User: The target is DOP1 N-terminal domain-containing protein, from Bilateria.

Target sequence: MTTITMEEYELMKDSKYRMYVAAVDKALKNFEYTSEWADLISALGKLNKVLLSYTKYPVIPRRIKISKRLAQCMHPALPSGVHLKALETYDIIFRCMGTNRLAYELFIYSSVKVLIAT

Starting minibinder: MKLKRVLEILYILGKAGSPFSPKTIKALFSKMIKQFDGIEEGIEFLEEKIKKEKNPEIKEVMKEFLEDLKRKKQ

The predicted pose of the binder on its target:
Amino acid sequence: MTTITMEEYELMKDSKYRMYVAAVDKALKNFEYTSEWADLISALGKLNKVLLSYTKYPVIPRRIKISKRLAQCMHPALPSGVHLKALETYDIIFRCMGTNRLAYELFIYSSVKVLIAT
Amino acid sequence: MKLKRVLEILYILGKAGSPFSPKTIKALFSKMIKQFDGIEEGIEFLEEKIKKEKNPEIKEVMKEFLEDLKRKKQ
Repeated sequence: MTTITMEEYELMKDSKYRMYVAAVDKALKNFEYTSEWADLISALGKLNKVLLSYTKYPVIPRRIKISKRLAQCMHPALPSGVHLKALETYDIIFRCMGTNRLAYELFIYSSVKVLIAT
Repeated sequence: MKLKRVLEILYILGKAGSPFSPKTIKALFSKMIKQFDGIEEGIEFLEEKIKKEKNPEIKEVMKEFLEDLKRKKQ
């Protein structure tokens, strides 16, 4: 707990990390305008490009928001193309975090909001 | 992306307390299995994970996937 909080605090001093946070925020806004599955694929693609541009940072900005959007994109009623794209995003995130950090932060990806809605 | 990697991702999500019911996860897997290569590696992954898995819900889902993959292997 404290280590993650200290780590995030120190990272916000890094101007490149602040650019990463801003880029993730911009990419996440694309999900606000999705009315069709093609829009979700486009939004996921833009998010993937941002994550791939900042792979040196194992601390993923906006992890809770990203987790919720990914769970929404895995909804069974959506086309397989959306699911495949979302799996790519999960793969990128898990590779950036590495095994040790992933084990520590696993609960973030349970997507509590989607479960509550059902 | 190879089938083993898809199964690794789904396993991670299941350990996190998957947001989806077992029925939902099975429906997703059934759609995905047709699109990925590496059925034998997927079977090996599942057999290894099933041996070590203590959560009966996760274990049962993995056994269902394993049966589906073995049928596809034919």

The structures and binding effects are computed, not measured, and may be mistaken.

How does R5S/L13I compare with the starting baseline in affinity?

Model: It is predicted to fall short. In the binder's first helix, Arg5 forms a salt bridge with target Asp91, despite the like charge of target Arg95 nearby, and Leu13 rests against target Tyr90. Serine cannot keep that bridge, but the variant has no reliable pose, so either substitution could be responsible.

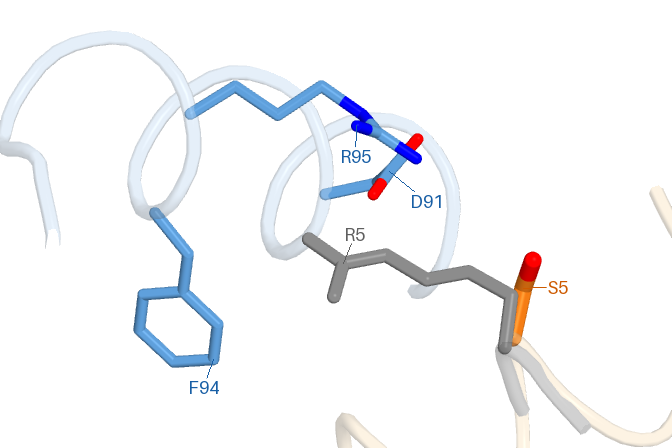
R5S near target Asp91 and Arg95, with the old side chain gray, the new one orange and target residues blue. These views use one predicted model apiece and draw its polar contacts as dashes; the text counts only contacts that most of the models share.

User: Is binding diminished in K15D/M32A?

Model: Yes, predicted binding drops sharply. Binder Lys15 only grazes target Leu106, whereas Met32, in the second helix, lies against target His83 and Leu87. Alanine probably leaves a gap there, though the charge reversal may also matter, and the new contacts are uncertain.

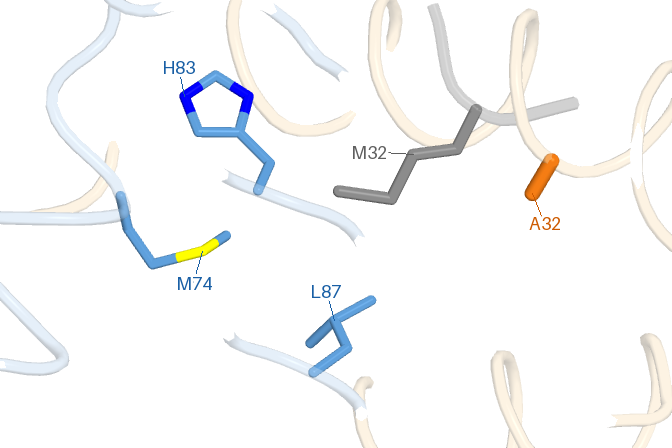
M32A near target Met74, His83 and Leu87.

User: If R5S/L13F were the only difference from the baseline, would binding stay the same?

Model: No, it is expected to decrease. Binder Ser5 trades the salt bridge for a hydrogen bond to target Arg95, and Phe13 reaches beyond target Tyr90 to Phe94, Tyr109 and Ser110. The binder shifts, gaining some contacts but pulling its Ile12 off target Phe94 and Leu102. A larger side chain may gain locally while unsettling its neighbors.

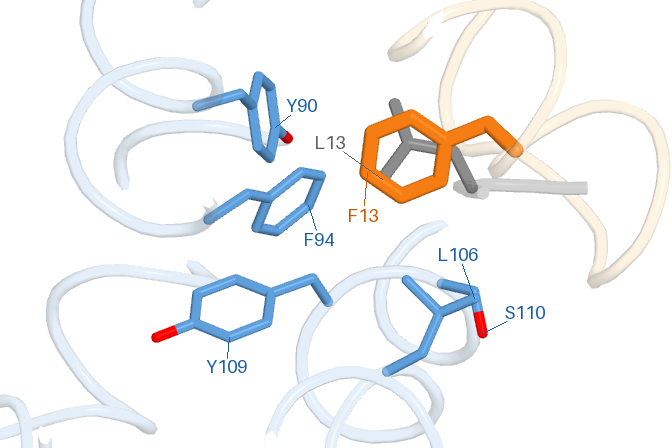
L13F near target Tyr90, Phe94, Tyr109 and Ser110.

User: Give a verdict on M1N/I9Y: tighter, looser or the same?

Model: Much looser, by prediction, with no dependable pose. Binder Met1 lies against target Leu87, Glu88 and Asp91, while Ile9, in the first helix, nestles among target Leu87, Tyr90, Asp91 and Phe94. Tyrosine may be too bulky for that space, and asparagine offers less nonpolar surface than methionine.

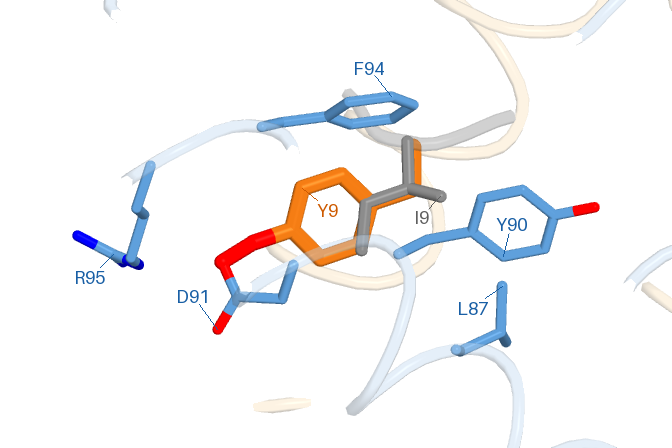
I9Y near target Leu87, Tyr90, Asp91 and Phe94.

User: Explain what L13D/S18V does to binding.

Model: It severely impairs predicted binding and leaves the pose unresolved. Binder Ser18, in a loop, merely brushes target Ser110 and Leu115. The likelier culprit is binder Asp13, which would put a charge where leucine covers the ring of target Tyr90, though this round cannot separate the two.

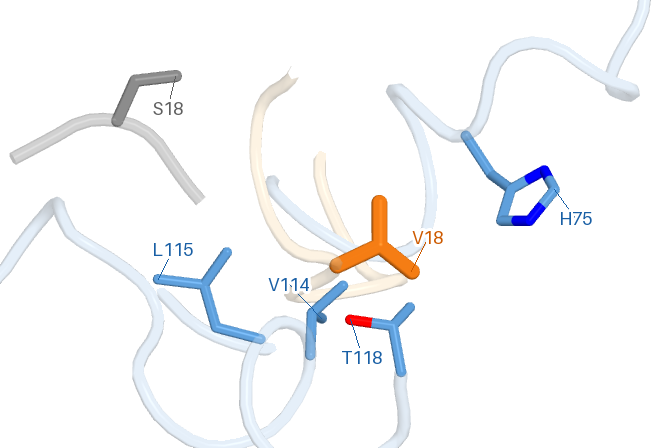
S18V, laid onto the baseline pose, near target His75, Val114 and Leu115.

User: How does R5Y/G17F measure up to the baseline?

Model: Its predicted affinity falls far short, and its placement is uncertain. Tyrosine removes the binder's charge partner for target Asp91. Binder Gly17 skims target Ser110 and Leu115 from the loop, where phenylalanine might crowd the surface or restrict the backbone.

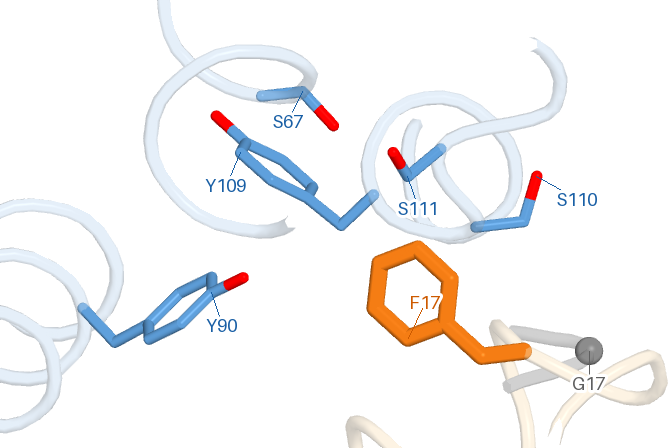
G17F, laid onto the baseline pose, near target Tyr90, Tyr109 and Ser110.

User: Does R5H/F20I diminish binding?

Model: Yes, greatly, in the prediction, and no clear pose emerges. The binder's loop residue Phe20 covers target Ala71 and Met74, which the smaller, branched isoleucine may do less well. Histidine, short and mostly neutral, is also an unlikely replacement in the salt bridge.

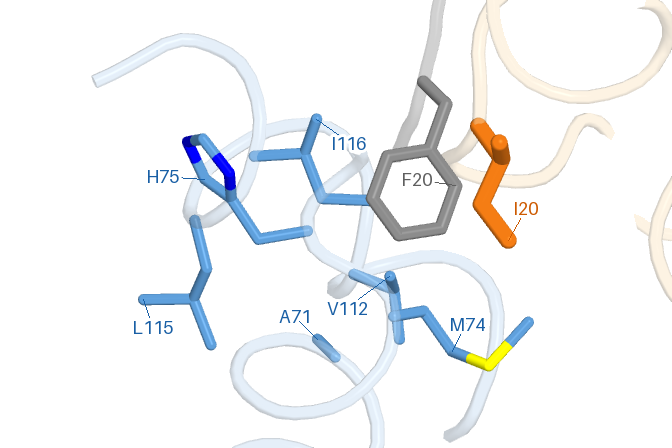
F20I near target Ala71 and Met74.

User: With only I12Y/P19N changed, would binding remain the same?

Model: Yes, it is predicted to stay about level, so the baseline stands. Binder Tyr12 keeps isoleucine's contacts with target Phe94 and Leu102 and adds Leu106 as the pose shifts. Binder Pro19 sits against target Ser110 and Leu115, whereas Asn19 only grazes target Ala71 and Ser110. A gain and a loss may cancel.

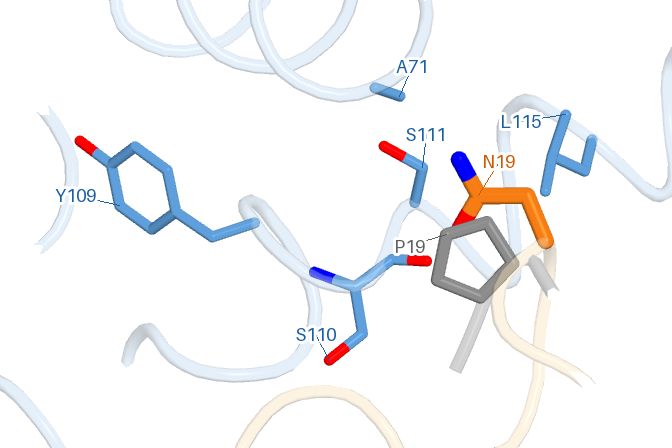
P19N near target Ala71, Ser110 and Leu115.

User: Is I12R/K31I tighter, looser or the same?

Model: Far looser, as modelled, without a trustworthy pose. Replacing binder Ile12 with arginine would bring charge to nonpolar target Phe94 and Leu102. Binder Lys31, in the second helix, hydrogen-bonds to the backbone of target Pro76 and Leu78, which isoleucine's side chain cannot do. Either could be costly.

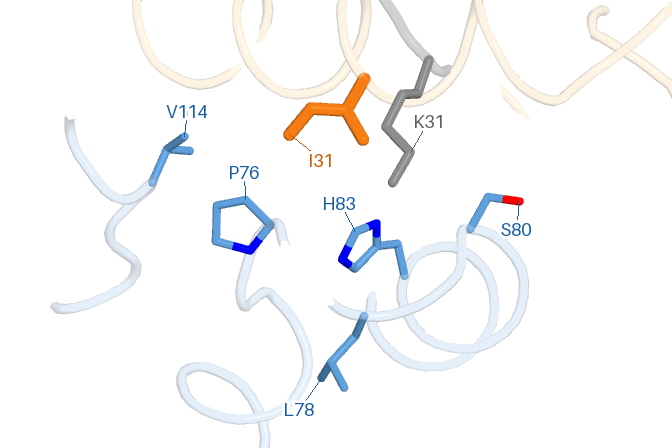
K31I near target Pro76, Leu78 and His83.

User: What does R5Q/G17Y do to binding?

Model: It is predicted to impair it. Glutamine lacks the charge that pairs binder Arg5 with target Asp91, and a large ring again replaces the loop glycine beside target Ser110. Both are plausible causes, but the variant cannot be placed reliably.

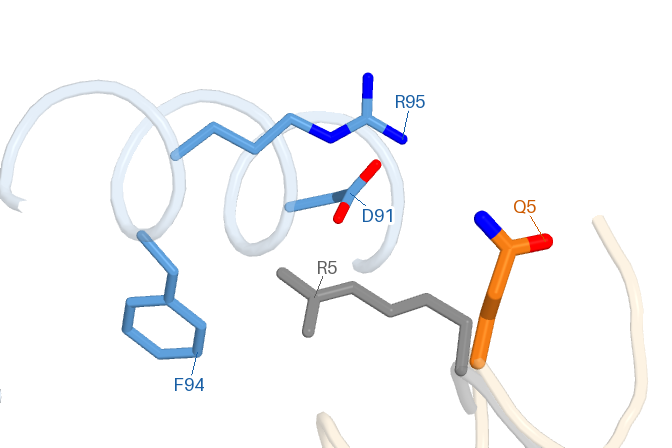
R5Q near target Asp91, Phe94 and Arg95.

User: How does A16M/A27E compare with the baseline?

Model: It outperforms it in predicted affinity and becomes the new baseline. In the binder's first helix, Ala16 meets only target Leu106, while Met16 also reaches target Phe94 and Tyr109. In the second, Ala27 has no steady contact and Glu27 just brushes target Pro76. The pose shifts, bringing binder Val6 onto target Leu87 and binder Pro19 onto target Ala71. Flexible, nonpolar methionine plausibly suits the aromatic patch, though neither substitution is tested alone.

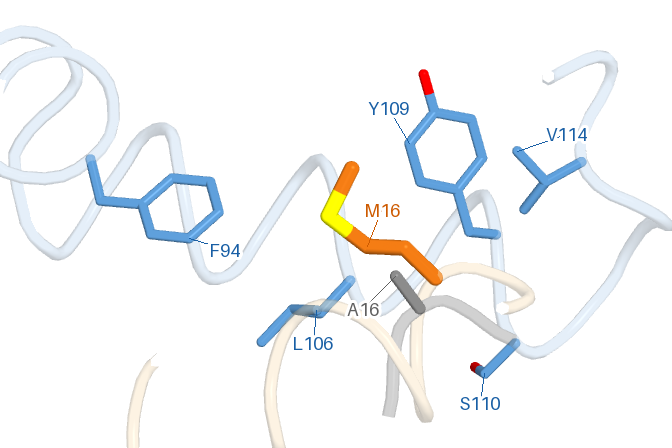
A16M near target Phe94, Leu106 and Tyr109.

User: Is binding diminished in K49A/E60D?

Model: No, predicted binding is greatly enhanced, and both substitutions join the baseline. These positions, in the binder's third and fourth helices, make no steady target contact before or after. Elsewhere, binder Ile12 gains target Leu106, binder Met32 gains target His83, and binder Met1 loses target Glu88. These small changes do not explain so large an improvement.

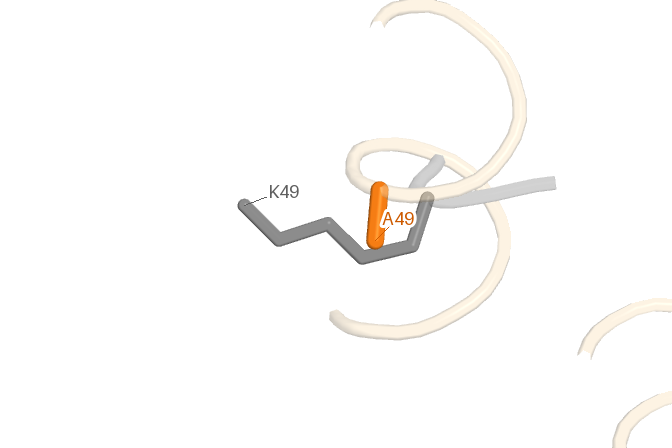
K49A, with no target residue close enough to be drawn.

User: If M1N/K31S were the only difference, would binding hold steady?

Model: No, it is expected to fall steeply, and the pose becomes uncertain. Binder Met1 lies against target Leu87 and Asp91, while Lys31 leans on target His83 and bonds to the backbone of target Pro76 and Leu78. Serine is probably too short to do likewise, although losing methionine may also contribute.

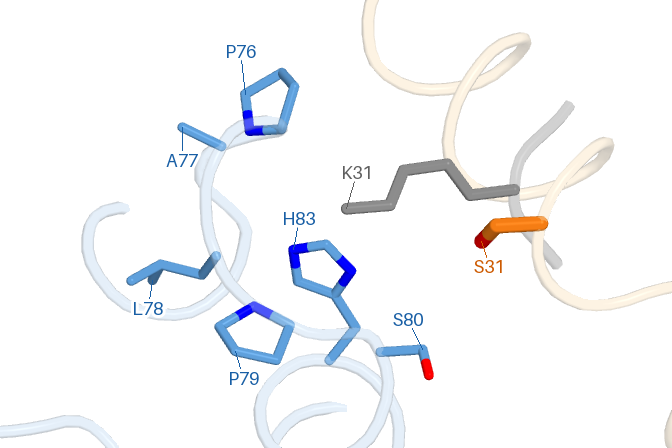
K31S near target Pro76, Leu78 and His83.

User: What is the verdict on P19L/Q35E?

Model: Looser, according to the prediction. Binder Pro19 rests on target Ala71, but Leu19 hardly reaches target Ser67. Binder Gln35, in a loop, hydrogen-bonds to target Ser80, which Glu35 contacts without that bond. Binder Ile12 also loses target Leu106. Proline's rigidity may help hold its loop in place.

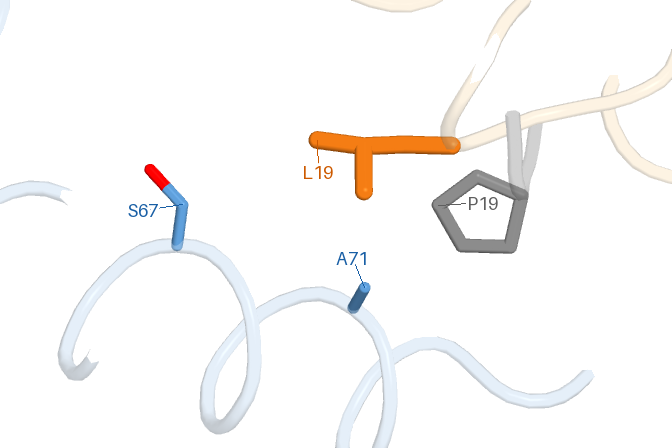
P19L near target Ser67 and Ala71.

User: Explain how P22L/M32I affects binding.

Model: Predicted binding is essentially unchanged, so neither is kept. Binder position 22, in the second helix, has no steady target contact either way. Binder Ile32 keeps methionine's contact with target His83 and swaps Leu87 for Leu84, suggesting that another sizable nonpolar side chain can serve here.

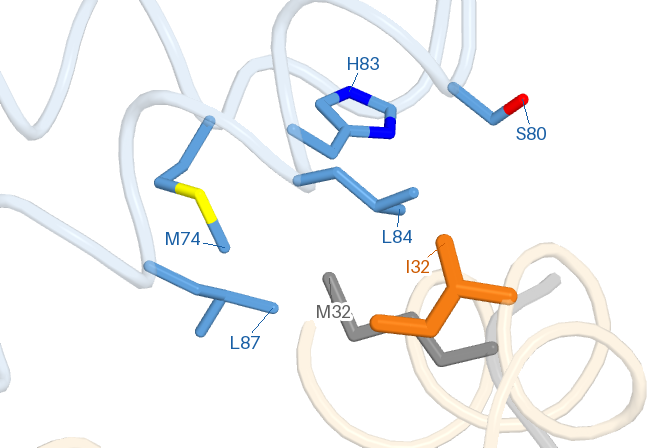
M32I near target His83, Leu84 and Leu87.

User: How does G14A/Q35E compare with the baseline in affinity?

Model: It is predicted to match it closely, and the baseline stays. Binder position 14, in the first helix, makes no lasting target contact with either residue. Binder Glu35 only grazes target Ser80, so glutamine's hydrogen bond looks dispensable. That points tentatively to P19L in the earlier Q35E round.

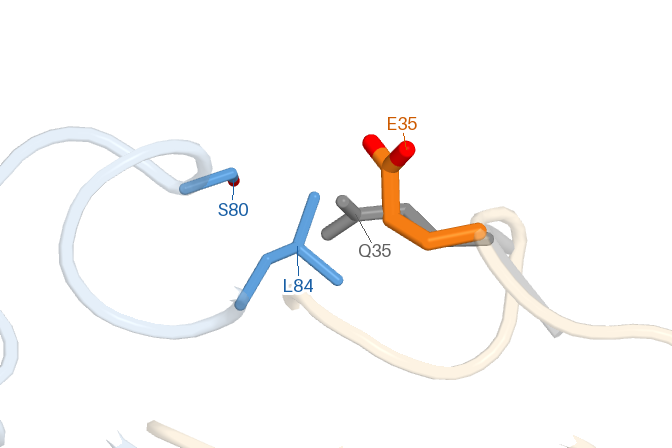
Q35E near target Ser80 and Leu84.

User: Which design is best overall, and what does this target want?

Model: The best carries A16M/A27E/K49A/E60D, with a confidently modelled interface and far better predicted binding than the start.

Final sequence: MKLKRVLEILYILGKMGSPFSPKTIKELFSKMIKQFDGIEEGIEFLEEAIKKEKNPEIKDVMKEFLEDLKRKKQ

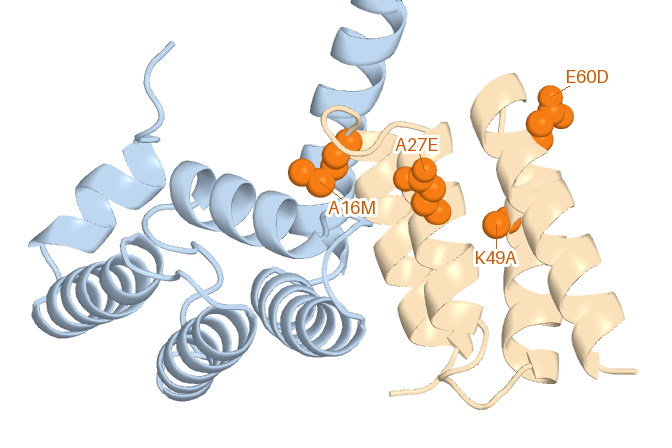
The final complex, with the target pale blue, the binder pale orange and side chains that differ from the start as orange spheres.

The predictions favor a broad nonpolar face. Binder Ile9, Ile12, Leu13 and Met16 cover the target patch formed by Leu87, Tyr90, Phe94, Leu102, Leu106 and Tyr109. Binder Pro19 and Phe20 cover target Ala71 and Met74, while binder Leu28, Met32 and Phe36 extend the packing around target His83 and Leu84. Tyrosine at binder position 12 and isoleucine at 32 appear tolerable.

They also favor two long, positive binder side chains: Arg5 for target Asp91, and Lys31 for the backbone of target Pro76 and Leu78. Binder Ala49 and Asp60 are favored as a pair, for reasons that remain unclear.

Because substitutions come in pairs, the cautions are inferences: in the binder, avoid charge at 12 or 13, large rings at 9 or 17, a tiny side chain at 32, and the loss of Met1, Arg5, Pro19, Phe20 or Lys31.